Minibinder variants against Nucleotide modification associated domain-containing protein

The target is Nucleotide modification associated domain-containing protein.

Target sequence, possibly a single domain: MPQKTDTINEYDAILKELRALMIAKNVDYGDSWRKMRLPSITDQIIVKAYRIRSLEESKEPPKVSEGIESEYKDIINYCIFALIKLRESKVA

Starting binder sequence: GLSSKEKEKQAEKLLKKADKAIKDLIKEVKKEDKKLAKRLVKLRKFVQKNKKDPKFKKIFMGFPKIESKMLSVDYLIELVFEAVDRFEDLKAQ

Predicted structure:
């Protein structure tokens, strides 16, 4: 059967990578983000966006193995954490 | 693992590196977003005010040992935001 779209397959592959990244980068084994307040998560997203822009404009390689892809993945994970926190407040 | 004394020395090192990372980020951000830069200045001042508080330091002692080559600016900024929020929650109890 022909696949409906390559976009769906690419989306799912990235989601799998994001889940693995979240598990691997777990400083407190998956729950440290629960201690961050929503405004802090928002500011982290903003800071990471500025880091991406800085990397795009710089001729220098990143100082540590953090590339533009890594920053985008971090932003997505923070967005997911923000959504989880928002839903927790609605359920209460 | 690290002894209690080694964890304390690591926490002091993290706090020093975090201060430098925040300072450098403020310089970068204020060229384009003065409001965010002001929030980062407040964050930096809060960290400096509390860096010797035993409860604040204990949060940094709880972070896993991380090799120097993995202590990126991004990671240090994440640690600061998390630690400050955790410390504020402790004070609200």
């Amino acid at each position: 059967m022909p696949q409906k779209t390559d976009t769906i397959n690419e989306y799912d592959a990235i989601l799998k990578e994001l889940r693995a990244l979240m598990i691997a980068k777990n400083v407190d084994y998956g729950d440290s983000w629960r201690k961050m307040r929503l405004p802090s998560i928002t500011d982290q997203i903003i800071v990471k966006a500025y880091r991406i822009r800085s990397l795009e404009e710089s001729k220098e390689p990143p100082k540590v193995s953090e590339g533009i892809e890594s920053e985008y993945k971090d932003i997505i994970n923070y967005c997911i954490f923000a959504l989880i926190k928002l839903r927790e407040s609605k359920v209460a | 693992g690290l002894s209690s004394k080694e964890k304390e020395k690591q926490a002091e090192k993290l706090l020093k590196k975090a201060d430098k990372a925040i300072k450098d980020l403020i310089k970068e951000v204020k060229k384009e977003d003065k409001k965010l830069a002001k929030r980062l200045v407040k964050l930096r001042k809060f960290v400096q005010k509390n860096k010797k508080d035993p409860k604040f330091k204990k949060i940094f002692m709880g972070f896993p040992k991380i090799e120097s080559k993995m202590l990126s600016v991004d990671y240090l900024i994440e640690l600061v935001f998390e630690a400050v929020d955790r410390f504020e929650d402790l004070k609200a109890q």

All structures here are modeled rather than measured, so every effect on binding should be read as a prediction.

1. L36E replaces Leu36 in the binder's second helix, which rests against target Asp43, Ile46 and Tyr50. The swap is predicted to be deleterious, and the starting design remains the parent sequence. The variant cannot be placed reliably on the target. Glutamate probably gives up nonpolar contact with Ile46 and Tyr50 while bringing a negative charge next to Asp43.

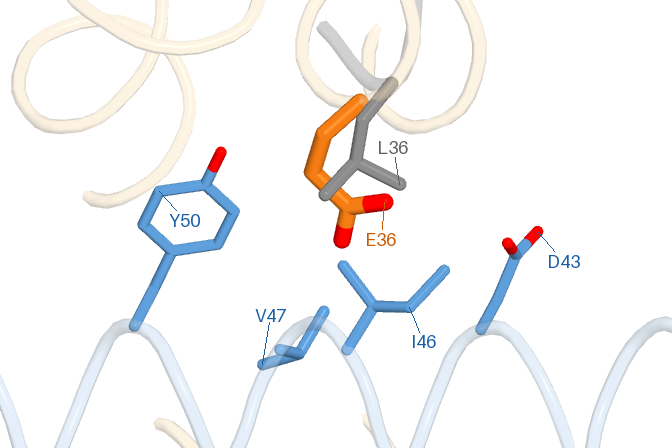
L36E overlaid on the parent's pose, with the old side chain in gray, the new one in orange and target Asp43, Ile46, Val47 and Tyr50 in blue. Dashes in these pictures mark polar contacts in a single prediction; the text counts only contacts that most of the models share.

2. I77L changes Ile77 in the binder's fourth helix, which only grazes target Gln44 and Val47. This is predicted to be beneficial, and the variant becomes the parent sequence. Leu77 sits snugly against both residues, suggesting that a branch farther from the backbone fits this surface better. Nearby contacts also shift: binder Leu36 reaches target Val47, binder Met70 meets target Tyr29, and the backbone of binder Asp74 hydrogen-bonds to target Gln44, while binder Glu78 loses its packing against target Tyr78.

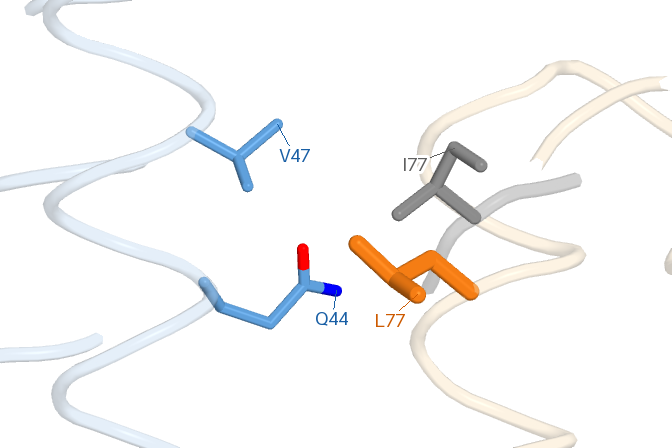
I77L beside target Gln44 and Val47.

3. R39K alters Arg39 in the binder's second helix, which lies against target Asp43 and forms a salt bridge with it. Although the charge is preserved, the swap is predicted to be deleterious and is dropped. There is no dependable model of the new contacts. Arginine's broad guanidinium group may engage the carboxylate in a way that lysine's single amine cannot.

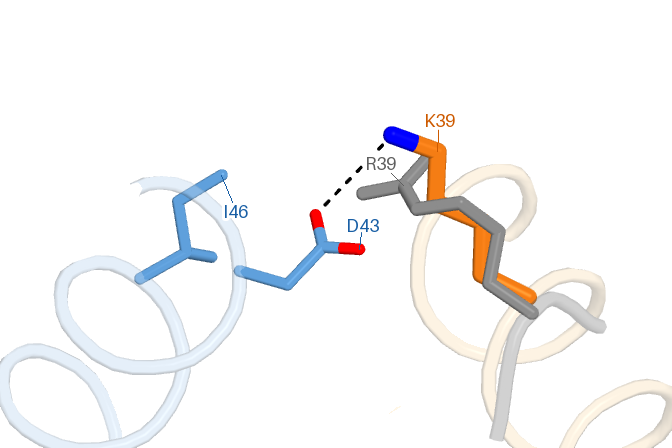
R39K with target Asp43 and Ile46.

4. L77Y puts an aromatic ring in place of binder Leu77, which contacts target Gln44 and Val47. The predicted effect is deleterious, so leucine stays. How this variant would sit on the target is uncertain, but tyrosine is plausibly too bulky for the space that leucine fills.

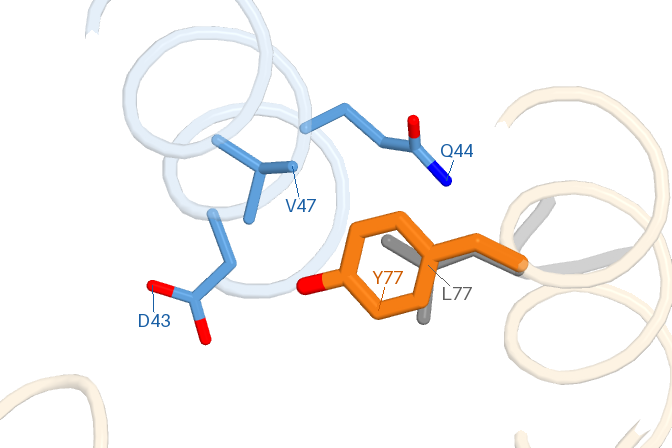
L77Y near target Asp43, Gln44 and Val47.

5. E28Q removes the charge from Glu28 in the binder's first helix, which in the parent only brushes target Arg51. The swap is predicted to be neutral and is not carried forward. Gln28 makes the same glancing contact. Although the starting model shows a salt bridge here, the charge appears to contribute little in the current parent.

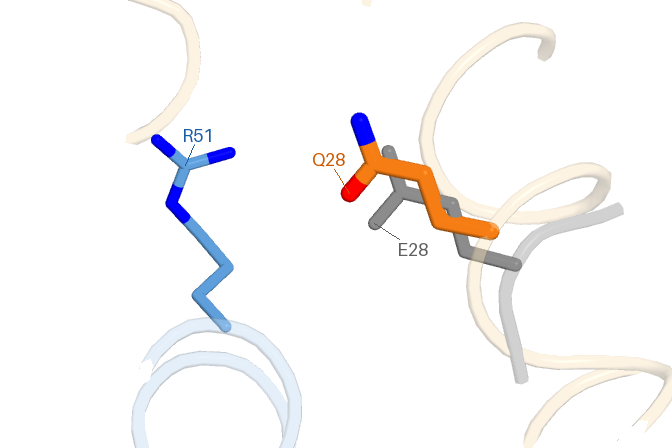
E28Q next to target Arg51.

6. D33W/E78H changes two binder sites. Asp33, in the loop between the first two helices, touches and hydrogen-bonds to target Tyr50, while Glu78 in the fourth helix contacts target Ser32 and hydrogen-bonds to target Tyr78. Together the swaps are predicted to be strongly deleterious, and the parent sequence is unchanged. No trustworthy bound arrangement emerges. Trading a small hydrogen-bond acceptor in the loop for a large indole could be responsible, but this variant alone cannot separate the two swaps.

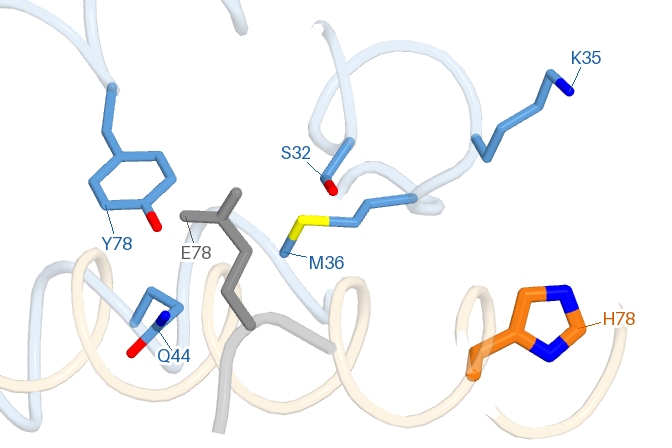
E78H overlaid on the parent's pose, among target Ser32, Lys35, Met36, Gln44 and Tyr78.

7. D33M/Y75S replaces binder Asp33, the hydrogen-bond partner of target Tyr50, and binder Tyr75, which leans on target Tyr29 from the fourth helix. The prediction is strongly deleterious, and neither swap is kept. The modeled complex is too uncertain to show new contacts. Methionine is a poor substitute for aspartate as an acceptor and serine has no ring to offer Tyr29, so either loss, or both, may matter.

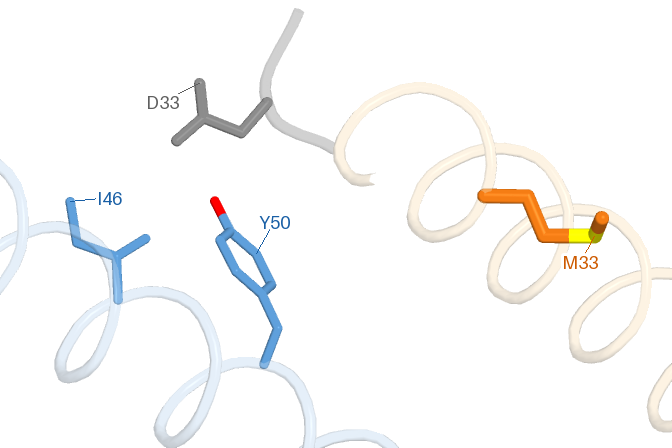
D33M superimposed on the parent's pose, with target Ile46 and Tyr50.

8. D74G removes the side chain of Asp74 in the binder's fourth helix. This residue forms salt bridges with target Lys48 and Arg51 and a backbone hydrogen bond to target Gln44, though it also lies near the target's acidic Glu71 and Asp74. The swap is predicted to be strongly deleterious, so the aspartate remains. The variant has no well-defined position on the target. The salt bridges likely outweigh the nearby repulsion, and glycine may also loosen the helix.

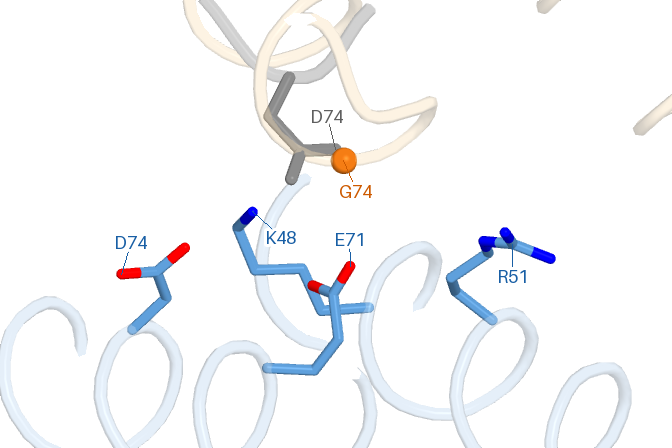
Binder swap D74G with the target's Lys48, Arg51, Glu71 and Asp74.

9. L77V shortens binder Leu77 where it meets target Gln44 and Val47. A strongly deleterious effect is predicted, and leucine is again retained. The new contacts cannot be established, but valine branches close to the backbone, like isoleucine, and has even less reach. Taken with the tyrosine variant, this suggests a site that selects for both length and shape.

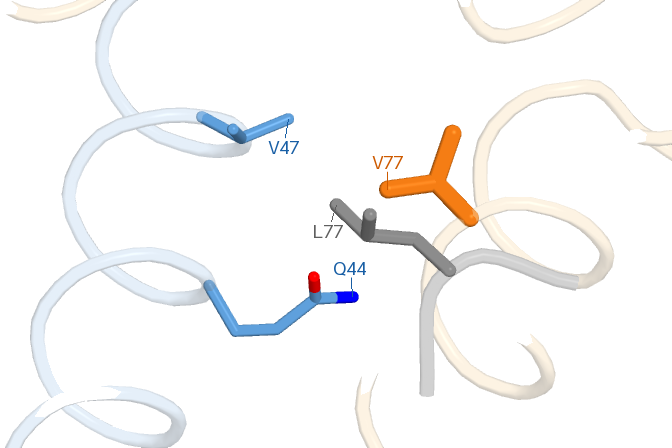
L77V facing target Gln44 and Val47.

10. Y75V/D85G makes two swaps in the binder's fourth helix. Tyr75 contacts target Tyr29, while Asp85 lies against target Met36 and Arg37 and hydrogen-bonds to target Ser40 and the Arg37 backbone. The pair is predicted to be strongly deleterious and is set aside. No reliable complex is obtained. Lost aromatic contact, lost hydrogen bonds and a less stable helix are all possible causes, and the effect cannot be assigned to one swap.

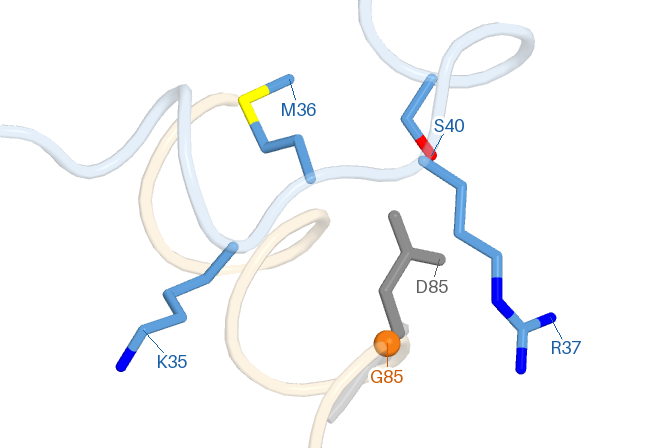
D85G overlaid on the parent's pose, with target Lys35, Met36, Arg37 and Ser40.

11. F81L/D85Y changes binder Phe81, whose ring spans target Met36, Ser40, Asp43 and Gln44, and binder Asp85 one turn away, with its hydrogen bonds to target Arg37 and Ser40. This variant is predicted to be deleterious, leaving the parent sequence as it is. Its placement is unresolved. Leucine may cover less of the surface than phenylalanine, and tyrosine probably cannot reproduce aspartate's hydrogen bonds, but their separate effects are unknown.

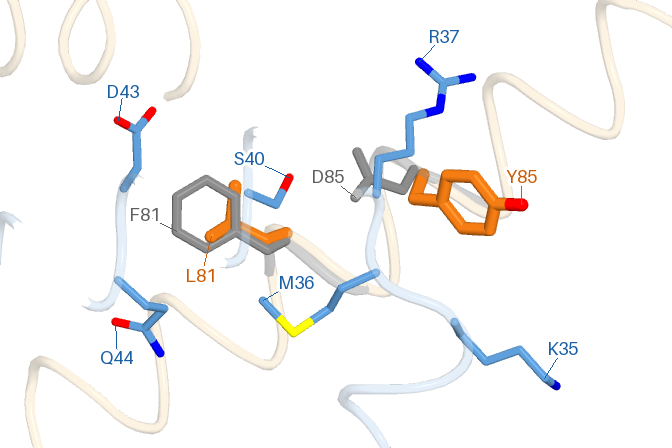
F81L/D85Y superimposed on the parent's pose, with target Lys35, Met36, Arg37, Ser40, Asp43 and Gln44.

12. E32R/E78H reverses the charge of Glu32 in the binder's first helix, which touches target Tyr50 and sits near target Glu57. It also replaces binder Glu78, which contacts target Ser32 and hydrogen-bonds to target Tyr78. The combination is predicted to be beneficial, and both swaps join I77L in the parent sequence. Binder Arg32 lies along target Tyr50 and Arg53 and forms a salt bridge with Glu57. Binder His78 hydrogen-bonds to target Ser32 and Tyr78 and presses against target Met36 and Tyr78, while binder Leu36 loses contact with target Val47. The gain may come from turning repulsion into attraction, from the fit of the histidine ring, or from both. Since His78 is tolerated here, D33W becomes the likelier cause of the result in variant 6.

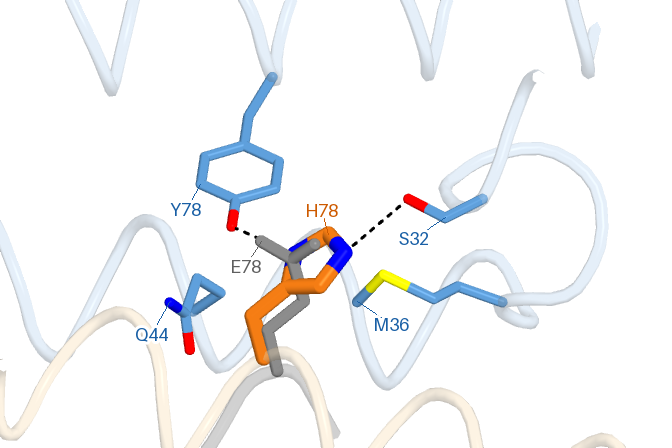
E78H among target Ser32, Met36, Gln44 and Tyr78.

13. D33M, now on its own, replaces the binder loop aspartate that touches and hydrogen-bonds to target Tyr50. It is predicted to be strongly deleterious, and Asp33 stays. The model offers no convincing bound geometry. All three variants that remove this aspartate fare poorly, which points to a need for its hydrogen bond, or perhaps for its influence on the shape of the loop.

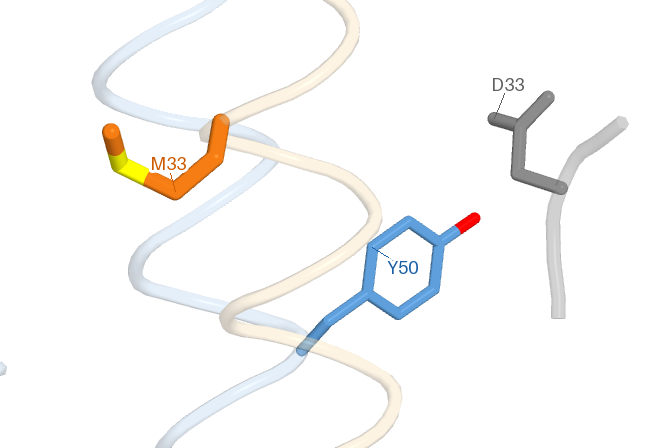
D33M overlaid on the parent's pose beside target Tyr50.

14. D85L puts a nonpolar side chain in place of binder Asp85, which contacts target Met36 and Arg37 and hydrogen-bonds to target Ser40 and the Arg37 backbone. The predicted outcome is strongly deleterious, so the swap is discarded. Leucine's contacts are uncertain. It resembles aspartate in shape but cannot accept hydrogen bonds, and would probably leave those polar target groups without a partner.

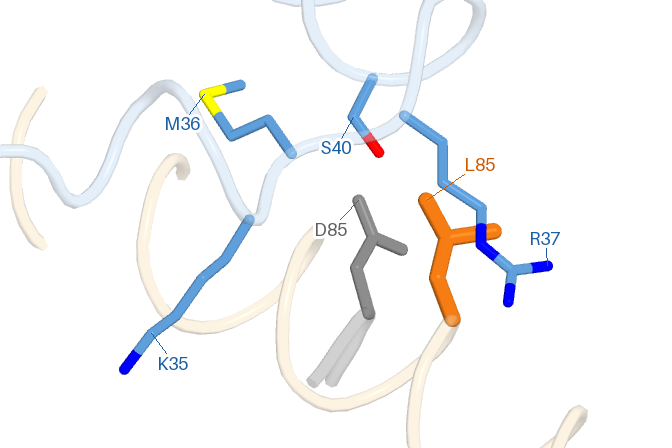
D85L with target Lys35, Met36, Arg37 and Ser40.

15. D85E lengthens the same binder aspartate by one methylene group where it meets target Met36, Arg37 and Ser40. This swap is also predicted to be strongly deleterious, and Asp85 is kept. Glu85 preserves the packing and the hydrogen bonds, while binder Phe81 loses contact with target Asp43. These contacts do not readily explain so large an effect. One possibility is that the longer side chain keeps its partners only with some strain.

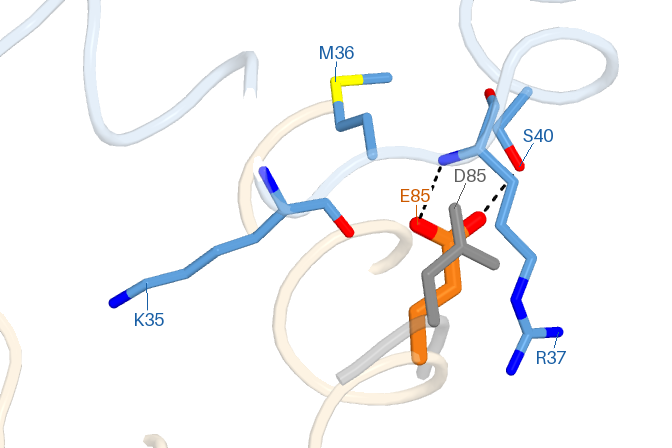
D85E beside target Lys35, Met36, Arg37 and Ser40.

16. E82A trims Glu82 in the binder's fourth helix, which rests on target Ser32. The swap is predicted to be strongly beneficial and enters the parent sequence. Ala82 still touches Ser32, and new contacts appear elsewhere: binder Phe63 meets target Ser32, binder Tyr75 hydrogen-bonds to the backbone of target Asp28, and binder Arg32 hydrogen-bonds to target Ser54. A small, helix-favoring residue may let the surfaces settle together better than a glutamate with no salt bridge to the target.

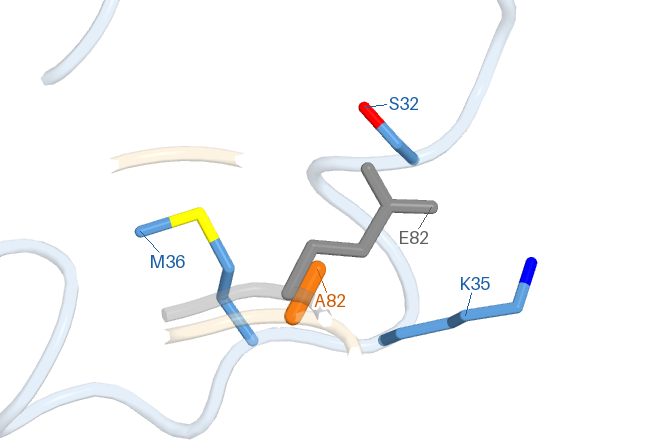
E82A near target Ser32, Lys35 and Met36.

The best design overall is variant 16, which carries E32R/I77L/E78H/E82A. Relative to the start, these swaps together are predicted to be strongly beneficial, and the interface is modeled with confidence.

Final binder sequence: GLSSKEKEKQAEKLLKKADKAIKDLIKEVKKRDKKLAKRLVKLRKFVQKNKKDPKFKKIFMGFPKIESKMLSVDYLLHLVFAAVDRFEDLKAQ

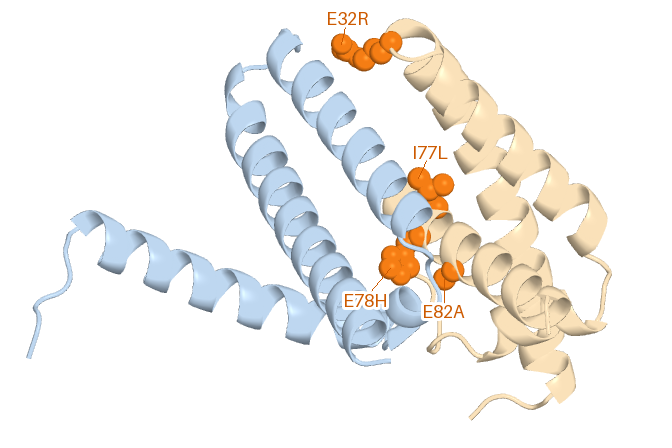
The whole final complex, with the target in pale blue, the binder in pale orange and the side chains changed by E32R/I77L/E78H/E82A as orange spheres.

The predictions favor a binder whose fourth helix carries most of the interface. Along it, they favor aspartate at 74 for target Lys48 and Arg51, leucine at 77 against target Gln44 and Val47, and a small residue such as alanine at 82 opposite target Ser32. Position 85 appears to need aspartate specifically, to hydrogen-bond to target Ser40 and the Arg37 backbone. The rings of binder Tyr75, His78 and Phe81 cover the target surface around Tyr29, Tyr78 and Met36, although these positions are changed only in pairs with others.

On the binder's first two helices and their connecting loop, the predictions favor nonpolar Leu36 against target Ile46 and Tyr50, Asp33 as a hydrogen-bond partner for that tyrosine, and Arg39 for target Asp43. Binder Arg32 complements target Glu57, with its predicted benefit seen only alongside His78, and binder position 28 accepts either glutamate or glutamine.

The swaps to avoid in the binder are an acid at 36, glycine at 74, a large nonpolar residue at 33, and a shorter or much bulkier side chain at 77. Chemical similarity is no guarantee against this target: R39K is predicted to be deleterious, and L77V and D85E strongly so.